An arginine on a surface loop marks this site on the target, a xylose isomerase-like TIM barrel protein from Microbacterium. The site also includes a patch of nonpolar side chains and many acidic ones.

The target sequence is: MGTSERTTPVALGINTCFAVKRWTRPDEILHIVRDQLGLQMCQLSVDTLPLADPRSAEARTYVREFARAAEVAGVEVHSIFTGLAAYATNLLLSEDVAARDAAEVWYASLIELGGIAGARSVGGHIGALTITTASEPAHRARALDELRERMRRLSDRAKAEGLSTLLFENMAVEREPGSLLEDAVEWERTLSTASVPWQLCLDVGHPVAMAPSEDDDALAPWLATRWATDPMLQLQNSRPGADMHAGFEDADPTNGVNPSRVAAALADAGWRESPLLIEVMPAHELRDDAVVPMLRRTVDVWAKVLA

The starting design is a helical minibinder of 75 residues: KFEEIIKELLKVENDEEAEEFVEKAIKFLLERGLSIKDFSREARKQDLTAIQRKAFRMFLEKVFANDKLMDALLK

Modelled complex:
Amino acid sequence: MGTSERTTPVALGINTCFAVKRWTRPDEILHIVRDQLGLQMCQLSVDTLPLADPRSAEARTYVREFARAAEVAGVEVHSIFTGLAAYATNLLLSEDVAARDAAEVWYASLIELGGIAGARSVGGHIGALTITTASEPAHRARALDELRERMRRLSDRAKAEGLSTLLFENMAVEREPGSLLEDAVEWERTLSTASVPWQLCLDVGHPVAMAPSEDDDALAPWLATRWATDPMLQLQNSRPGADMHAGFEDADPTNGVNPSRVAAALADAGWRESPLLIEVMPAHELRDDAVVPMLRRTVDVWAKVLA
Amino acid sequence: KFEEIIKELLKVENDEEAEEFVEKAIKFLLERGLSIKDFSREARKQDLTAIQRKAFRMFLEKVFANDKLMDALLK
């Protein structure tokens, strides 16, 4: 059955990163997602948790409340996503083994929260190599081998929590695993044999941000790749040299991420059931009453090209 | 061990030569049992022109759109 008959609903949703520091109560956030943006799916950012700390009792209480509010609003919590708090550290690639062990516990707690939320997936940023480790091939290889073993253990935990996949994001920095296409392909395929697979979360802006110029078509190879598990996507606008997480005003812009071209590539790839989650971080100084109209324009752009 | 194929990449000046490079690179790696990951790291070290970056992207796209090529070259 083809997509022209819409046998599966369009899986457009939004990451709650738009709400960080602005709207904290689950019912407020879900009112925006459902009633103001007209969306039925969201991705819960760790950055909305109390202290961004998935290990705390307060985080567990918050996630239960969020899941209840989502159910009331008719919104699926697709996944819980690591957010900027995880990005601030080397996480699973910390040079100190005690720090790597603590990061694994942190990640396992996030996976448990995924279970509490009834989410399909959990993930995001995995870690960052230090400059020193990245520059030494043997050290880099050993660090990445250990990371894969930790990811297999986390996959066991995810299976126990009833998750369908874990997510790893293609980051915009080479020292962060999965930022280069050939590395992401190797990782995804190697870990497809884990207890639950590590599915790519394709941030469509990151290949563009890493590209030398606007004329590079850096995203296209990612969308053409035959992934073992169809990726989910994060939709955000960026420019060469600038990882912006900006919104969209135009379906067919001359610069940055082009929604019409992404939609065409998704149709060609056959990823008909892939979740598509807007990940827009409003400008720090933008008034709160301007945020929702900007997000609505972004939703309208993507809803149009995905129809 | 990638010097020959890197030299070919650095010669690319147009779309036709980019397409020829893609086929040469695939053949080169397959015949020698060489890793696409290792080749890609060497290619990314080069100061490539826009058309040469396009050729490299076309090469990656061709390989990763094909299960048999991926299986052979990701080893």
């Amino acid at each position: 059955m083809g997509t022209s008959e819409r046998t599966t609903p369009v899986a457009l949703g939004i990451n709650t990163c738009f709400a960080v520091k602005r709207w904290t109560r689950p019912d407020e956030i879900l009112h925006i997602v459902r009633d103001q943006l007209g969306l039925q799916m969201c991705q819960l950012s760790v950055d909305t948790l109390p202290l961004a700390d998935p290990r705390s009792a307060e985080a567990r209480t918050y996630v239960r409340e969020f899941a209840r509010a989502a159910e009331v609003a008719g919104v699926e919590v697709h996944s819980i996503f690591t957010g900027l708090a995880a990005y601030a550290t080397n996480l699973l690639l910390s040079e100190d083994v005690a720090a790597r062990d603590a990061a694994e516990v942190w990640y396992a707690s996030l996976i448990e929260l995924g279970g509490i939320a009834g989410a399909r997936s959990v993930g995001g940023h995995i870690g960052a190599l230090t400059i020193t480790t990245a520059s030494e091939p043997a050290h880099r290889a050993r660090a990445l081998d250990e990371l894969r073993e930790r990811m297999r253990r986390l996959s066991d935990r995810a299976k126990a929590e009833g998750l369908s996949t874990l997510l790893f994001e293609n980051m915009a920095v080479e020292r962060e695993p999965g930022s280069l296409l050939e590395d992401a392909v190797e990782w995804e395929r190697t870990l497809s044999t884990a207890s639950v697979p590590w599915q790519l979360c394709l941030d469509v802006g990151h290949p563009v941000a890493m590209a030398p110029s606007e004329d590079d078509d850096a995203l296209a190879p990612w969308l053409a790749t035959r992934w073992a598990t169809d990726p989910m996507l994060q939709l955000q606008n960026s420019r060469p040299g600038a990882d912006m997480h900006a919104g969209f005003e135009d379906a067919d812009p001359t610069n940055g991420v082009n929604p019409s071209r992404v939609a065409a590539a998704l149709a060609d790839a056959g990823w008909r059931e892939s979740p598509l989650l807007i990940e827009v971080m409003p400008a720090h100084e933008l008034r709160d009453d301007a945020v929702v109209p900007m997000l609505r324009r972004t939703v309208d752009v993507w809803a149009k090209v995905l129809a | 061990k990638f010097e020959e194929i890197i030299k070919e990449l650095l010669k690319v000046e147009n779309d036709e030569e980019a397409e020829e490079f893609v086929e040469k690179a695939i053949k080169f790696l397959l015949e020698r049992g060489l890793s696409i990951k290792d080749f890609s790291r060497e290619a990314r070290k080069q100061d490539l022109t826009a058309i040469q970056r396009k050729a490299f992207r076309m090469f990656l796209e061709k390989v990763f759109a094909n299960d048999k090529l991926m299986d052979a070259l990701l080893k």

All structures and effects described here are computed predictions, judged at the interface, rather than measurements. Each mutant is compared with its parent sequence, the best design up to that point.

What happens when D67Y puts a tyrosine in the binder's helix 5?

The mutation is predicted to be harmless but no help, and is not kept. Binder Asp67 forms a salt bridge with the target's loop arginine, Arg226. Tyrosine gives up the charge pairing but still rests against Arg226, while binder Ala65 gains a backbone hydrogen bond to that residue. The loss and gain may offset each other.

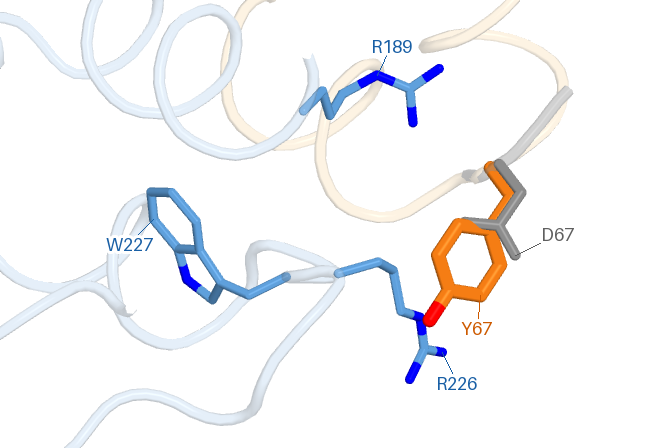
D67Y is shown with the old side chain in gray, the new one in orange, and target Arg189, Arg226 and Trp227 in blue. These views use one predicted model apiece and draw its polar contacts as dashes; the discussion ignores those that don't recur across predictions.

How does F64Y, which adds a hydroxyl to a ring in binder helix 4, fare?

It underperforms in silico, so Phe64 stays. The phenylalanine lies against target Leu181, Glu182, Val185 and Thr225, and its backbone hydrogen-bonds to that of Arg226. Tyrosine keeps all of this, and new contacts even appear elsewhere, so the contacts do not explain the result. One possibility is that a polar hydroxyl is costly to bury in this largely nonpolar patch.

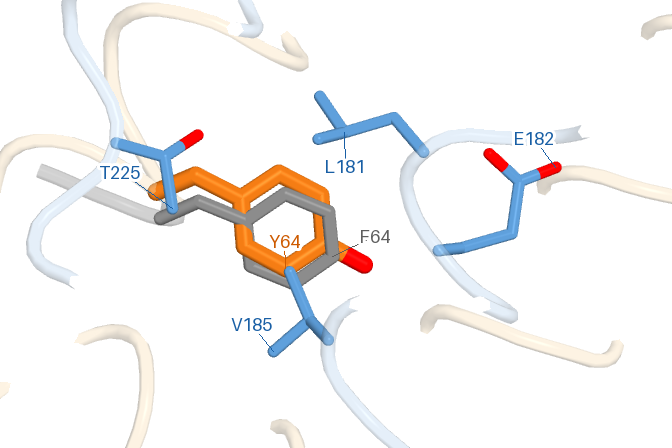
F64Y is shown among target Leu181, Glu182, Val185 and Thr225.

What does E61V do in the same helix?

It is predicted to be helpful, and this mutant becomes the parent sequence. Both glutamate and valine touch target Pro221 and Ala224. Neither target side chain can pair with a charge, so a small hydrophobic residue probably suits them better, even though the partners are unchanged.

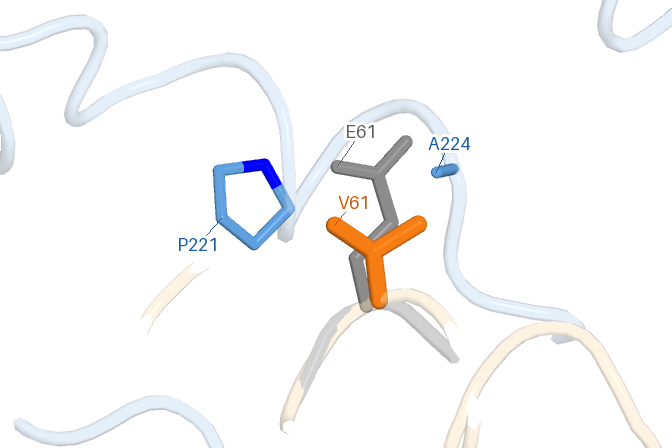
E61V is shown beside target Pro221 and Ala224.

What comes of making A65S and M70I together?

The double mutant outperforms the parent sequence in silico, and both mutations are carried forward. In binder helix 4, Ser65 only grazes target Ala224 and Arg226, as alanine does. In helix 5, Ile70 keeps methionine's contact with target Arg189 but no longer reaches Arg226, and binder Asp67 gains a salt bridge to Arg189. That bridge may contribute, but neither mutation can be credited alone.

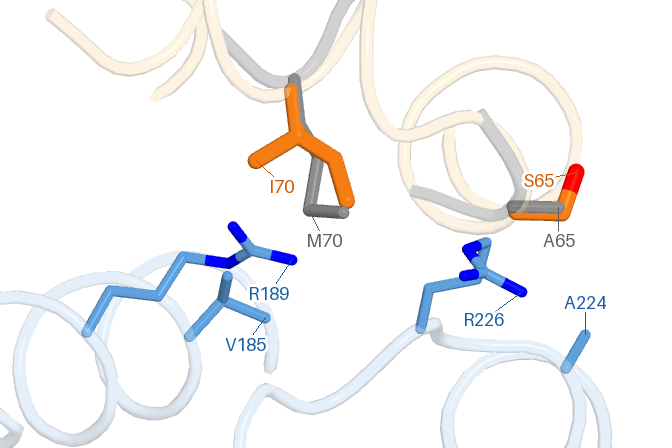
A65S and M70I are shown with target Val185, Arg189, Ala224 and Arg226.

What if R57Y exchanges a positive charge in binder helix 4 for an aromatic ring?

This mutant is more likely to bind, by the model, and takes over as the parent sequence. Arg57 touches target Asp216 and Pro221, forming a salt bridge with the aspartate and a hydrogen bond to its backbone. Tyr57 loses the bridge, but hydrogen-bonds to Asp216 and lies along Asp216, Asp217, Ala218 and Pro221. Binder Arg53 also settles against Asp216, and binder Leu60 against Pro221. The broader fit appears to outweigh the lost charge pair.

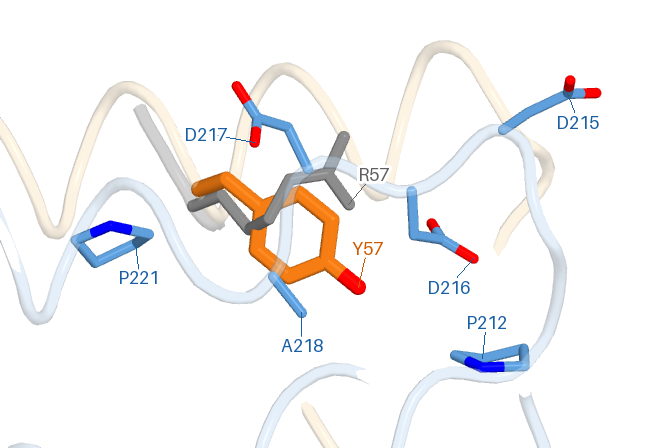
R57Y is shown with target Pro212, Asp215, Asp216, Asp217, Ala218 and Pro221.

How does the binder respond to an acid in helix 4, through S65E?

The predicted effect is neutral, and Ser65 remains. Glutamate, like serine, only brushes target Ala224 and Arg226, and it forms no salt bridge with the arginine. Binder Val61 picks up a contact with target Ala220, to no evident benefit. Position 65 seems to lie at the margin of the interface.

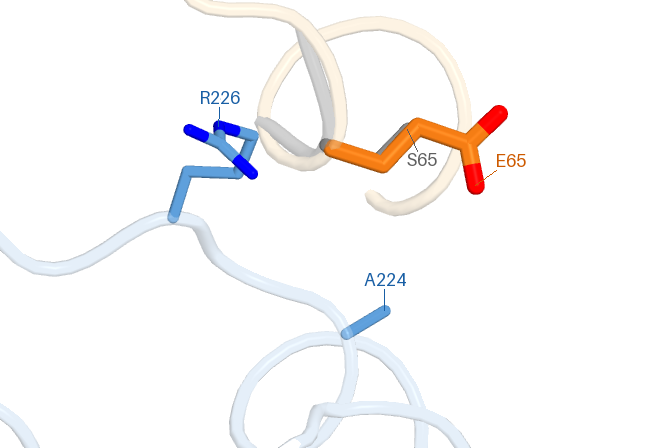
S65E is shown near target Ala224 and Arg226.

What about an acid one position earlier, with F64E?

The mutation is predicted to be very harmful and is dropped. The model cannot place this mutant on the target with confidence, so its contacts are unknown. A likely cause is that a carboxylate replaces the ring covering target Leu181 and Val185, and would also lie near the negative charge of target Glu182.

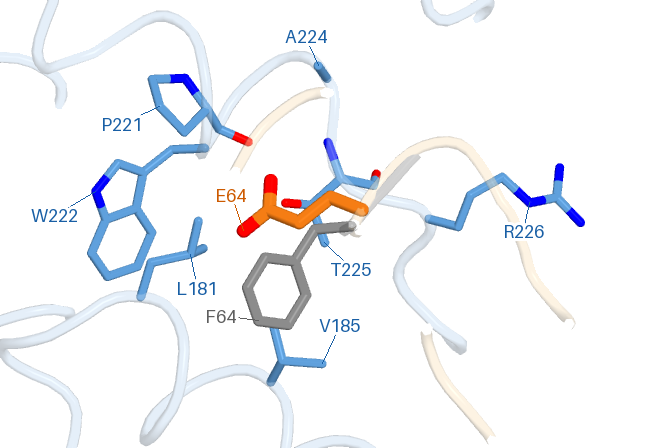
F64E is laid onto the pose of the parent sequence, with target Leu181, Val185, Pro221, Trp222, Ala224, Thr225 and Arg226.

How does leucine compare at that position, in F64L?

It underperforms by a wide margin in silico, and the parent sequence stands. Leu64 retains target Leu181 and Val185 and the backbone hydrogen bond with Arg226, but loses touch with Glu182 and Thr225. Binder Leu60 also comes away from target Pro221. Hydrophobicity alone seems insufficient without the reach and flat face of the ring.

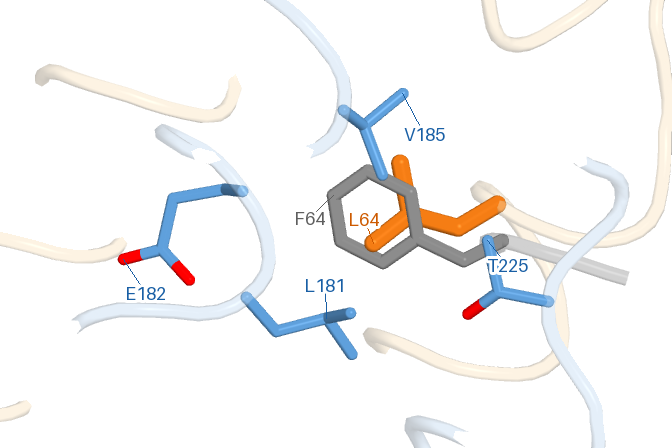
F64L is shown among target Leu181, Glu182, Val185 and Thr225.

What follows when I70W places tryptophan in binder helix 5?

By the model, the mutant is far less likely to bind, so Ile70 is retained. Isoleucine leans on target Arg189, whereas tryptophan meets Val185 instead. The large ring may be unable to fit where isoleucine sits, though this exchange of partners hardly explains so large an effect.

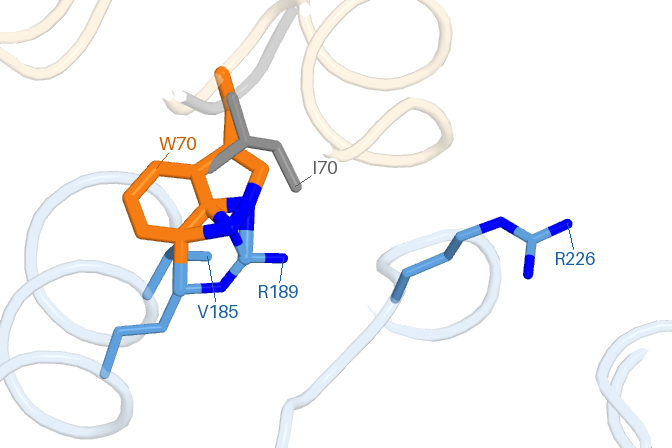
I70W is shown with target Val185, Arg189 and Arg226.

What is the effect of a small polar side chain in binder helix 4, with F64S?

It is predicted to be severely harmful and is not adopted. Of phenylalanine's target partners, serine keeps only Val185, and the backbone hydrogen bond with Arg226 disappears. Binder Ser65 gains a hydrogen bond to the Arg226 backbone, but binder Lys37, Leu60 and Asp67 lose their close fit with target Glu182, Pro221 and Arg226, respectively. Such scattered losses suggest that Phe64 helps seat the whole binder.

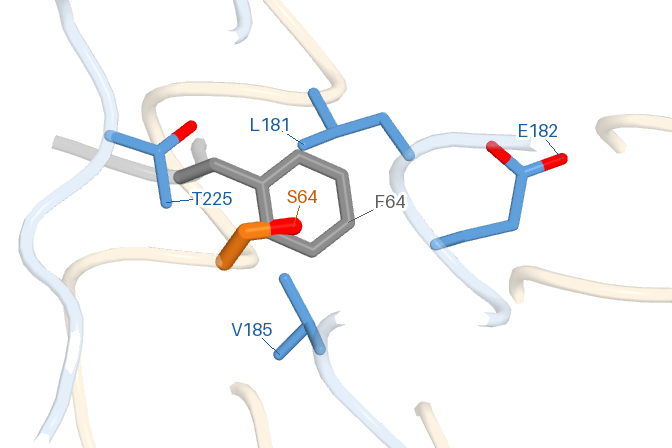
F64S is shown with target Leu181, Glu182, Val185 and Thr225.

What happens when K37R swaps one basic residue for another in binder helix 3?

The mutant performs about as well as the parent sequence in silico, and Lys37 stays. Both side chains lie against target Glu182 and Glu186 and form a salt bridge with Asp183. Arginine lacks lysine's bridge to Glu186, and binder Tyr57 loses contact with target Pro221. Either positive side chain seems acceptable to this acidic stretch.

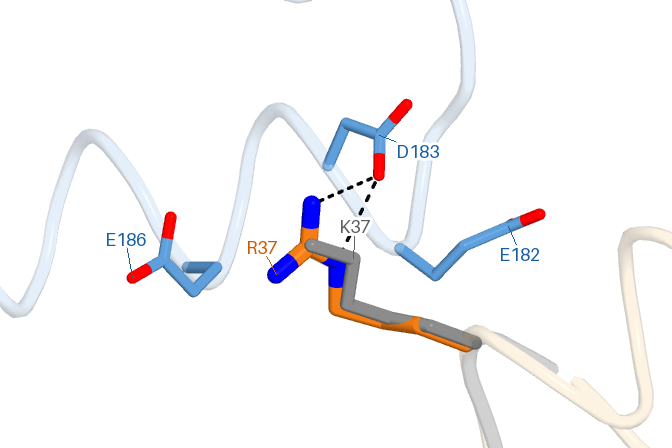
K37R is shown beside target Glu182, Asp183 and Glu186.

How does F64D, with aspartate in place of the binder's ring, turn out?

This mutant is much less likely to bind, by the model, and is set aside. No reliable pose emerges from which to read contacts. Aspartate presumably leaves target Leu181 and Val185 poorly covered while bringing a negative charge toward Glu182.

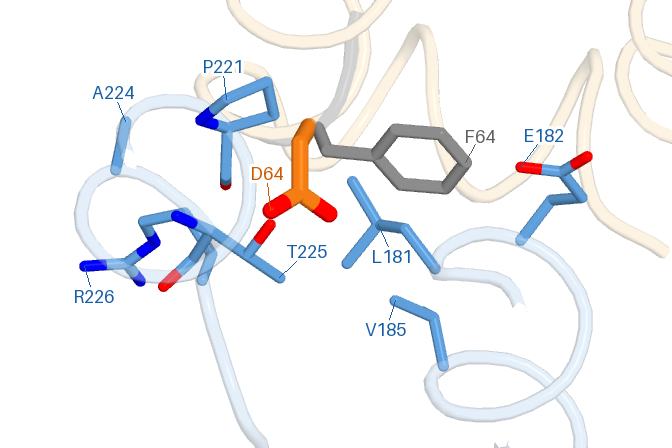
F64D is laid onto the pose of the parent sequence, with target Leu181, Glu182, Val185, Pro221, Ala224, Thr225 and Arg226.

What does R53K change in binder helix 4?

The mutation is predicted to be harmful, so Arg53 is kept. Arginine nestles against target Pro212 and Asp216, hydrogen-bonds to Ser213 and forms a salt bridge with Asp216. Lysine preserves only the Pro212 contact. Since the charge is the same, the longer reach and spread of hydrogen-bond donors in arginine probably make the difference.

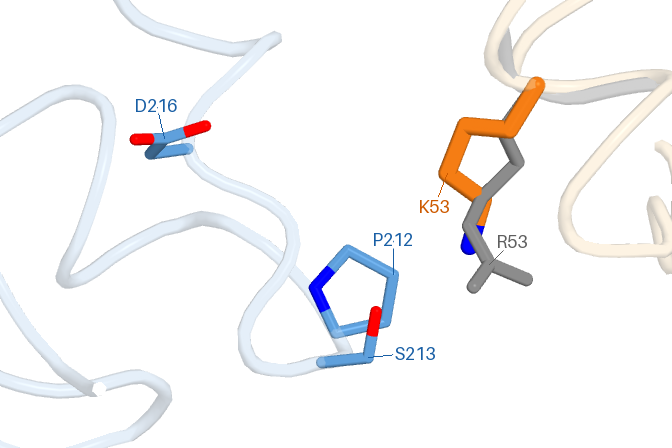
R53K is shown with target Pro212, Ser213 and Asp216.

How does I70R, which brings a positive charge to binder helix 5, perform?

It underperforms in silico and is not carried forward. Arg70 touches target Val185 and hydrogen-bonds to the backbone of Arg226, but isoleucine's contact with Arg189 gives way to a close approach of like charges. Binder Asp67 loses its salt bridge to Arg189, and binder Leu74 shifts from target Glu186 to Arg189. Repulsion may play a part, though uncharged tryptophan fares worse, which suggests that shape matters here too.

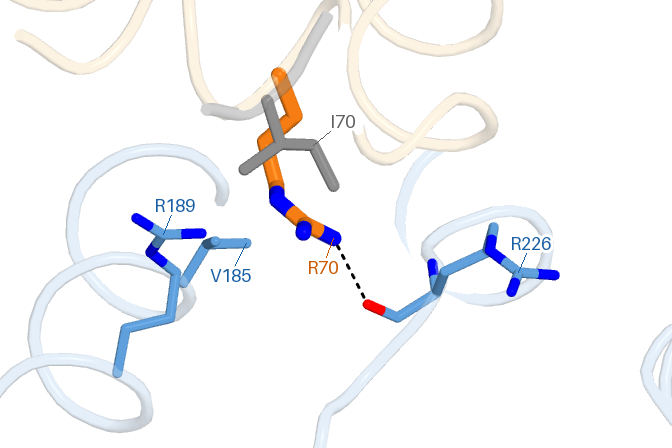
I70R is shown with target Val185, Arg189 and Arg226.

Which design comes out best overall?

It is the one carrying E61V, A65S, M70I and R57Y, which far outperforms the starting design in silico and has a confidently predicted interface.

Its sequence is: KFEEIIKELLKVENDEEAEEFVEKAIKFLLERGLSIKDFSREARKQDLTAIQRKAFYMFLVKVFSNDKLIDALLK

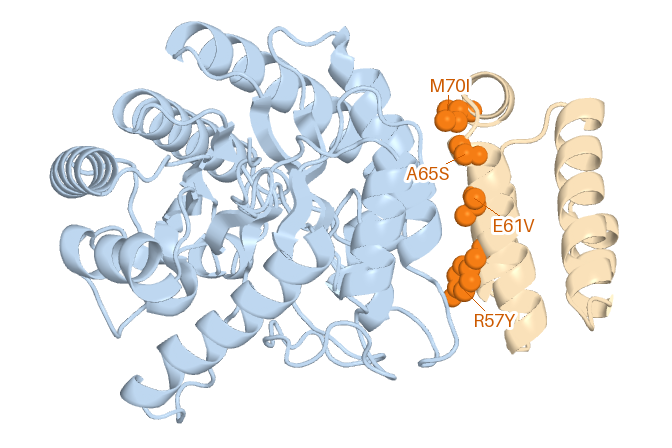
The final complex is shown with the target in pale blue, the binder in pale orange, and side chains that differ from the start as orange spheres.

What does this target want from a binder?

Above all, the predictions favor phenylalanine at binder position 64, covering the patch around target Leu181 and Val185. Tyrosine is worse there, and leucine, serine and the acids are far worse. Along the same helix, they favor a small hydrophobic residue at 61 against target Pro221 and Ala224, tyrosine at 57 along the Asp216 loop, and arginine rather than lysine at 53. At position 70 they favor compact isoleucine beside target Arg189, and argue against arginine and especially tryptophan.

Around this core, the modelled interface pairs charges: binder Lys37, Arg41 and Arg44 face the acidic stretch of target Glu182, Asp183 and Glu186, while binder Asp67 and Asp71 meet target Arg189, with Asp67 also reaching Arg226. The predictions leave some freedom in this outer region, tolerating arginine at 37, glutamate at 65 and tyrosine at 67.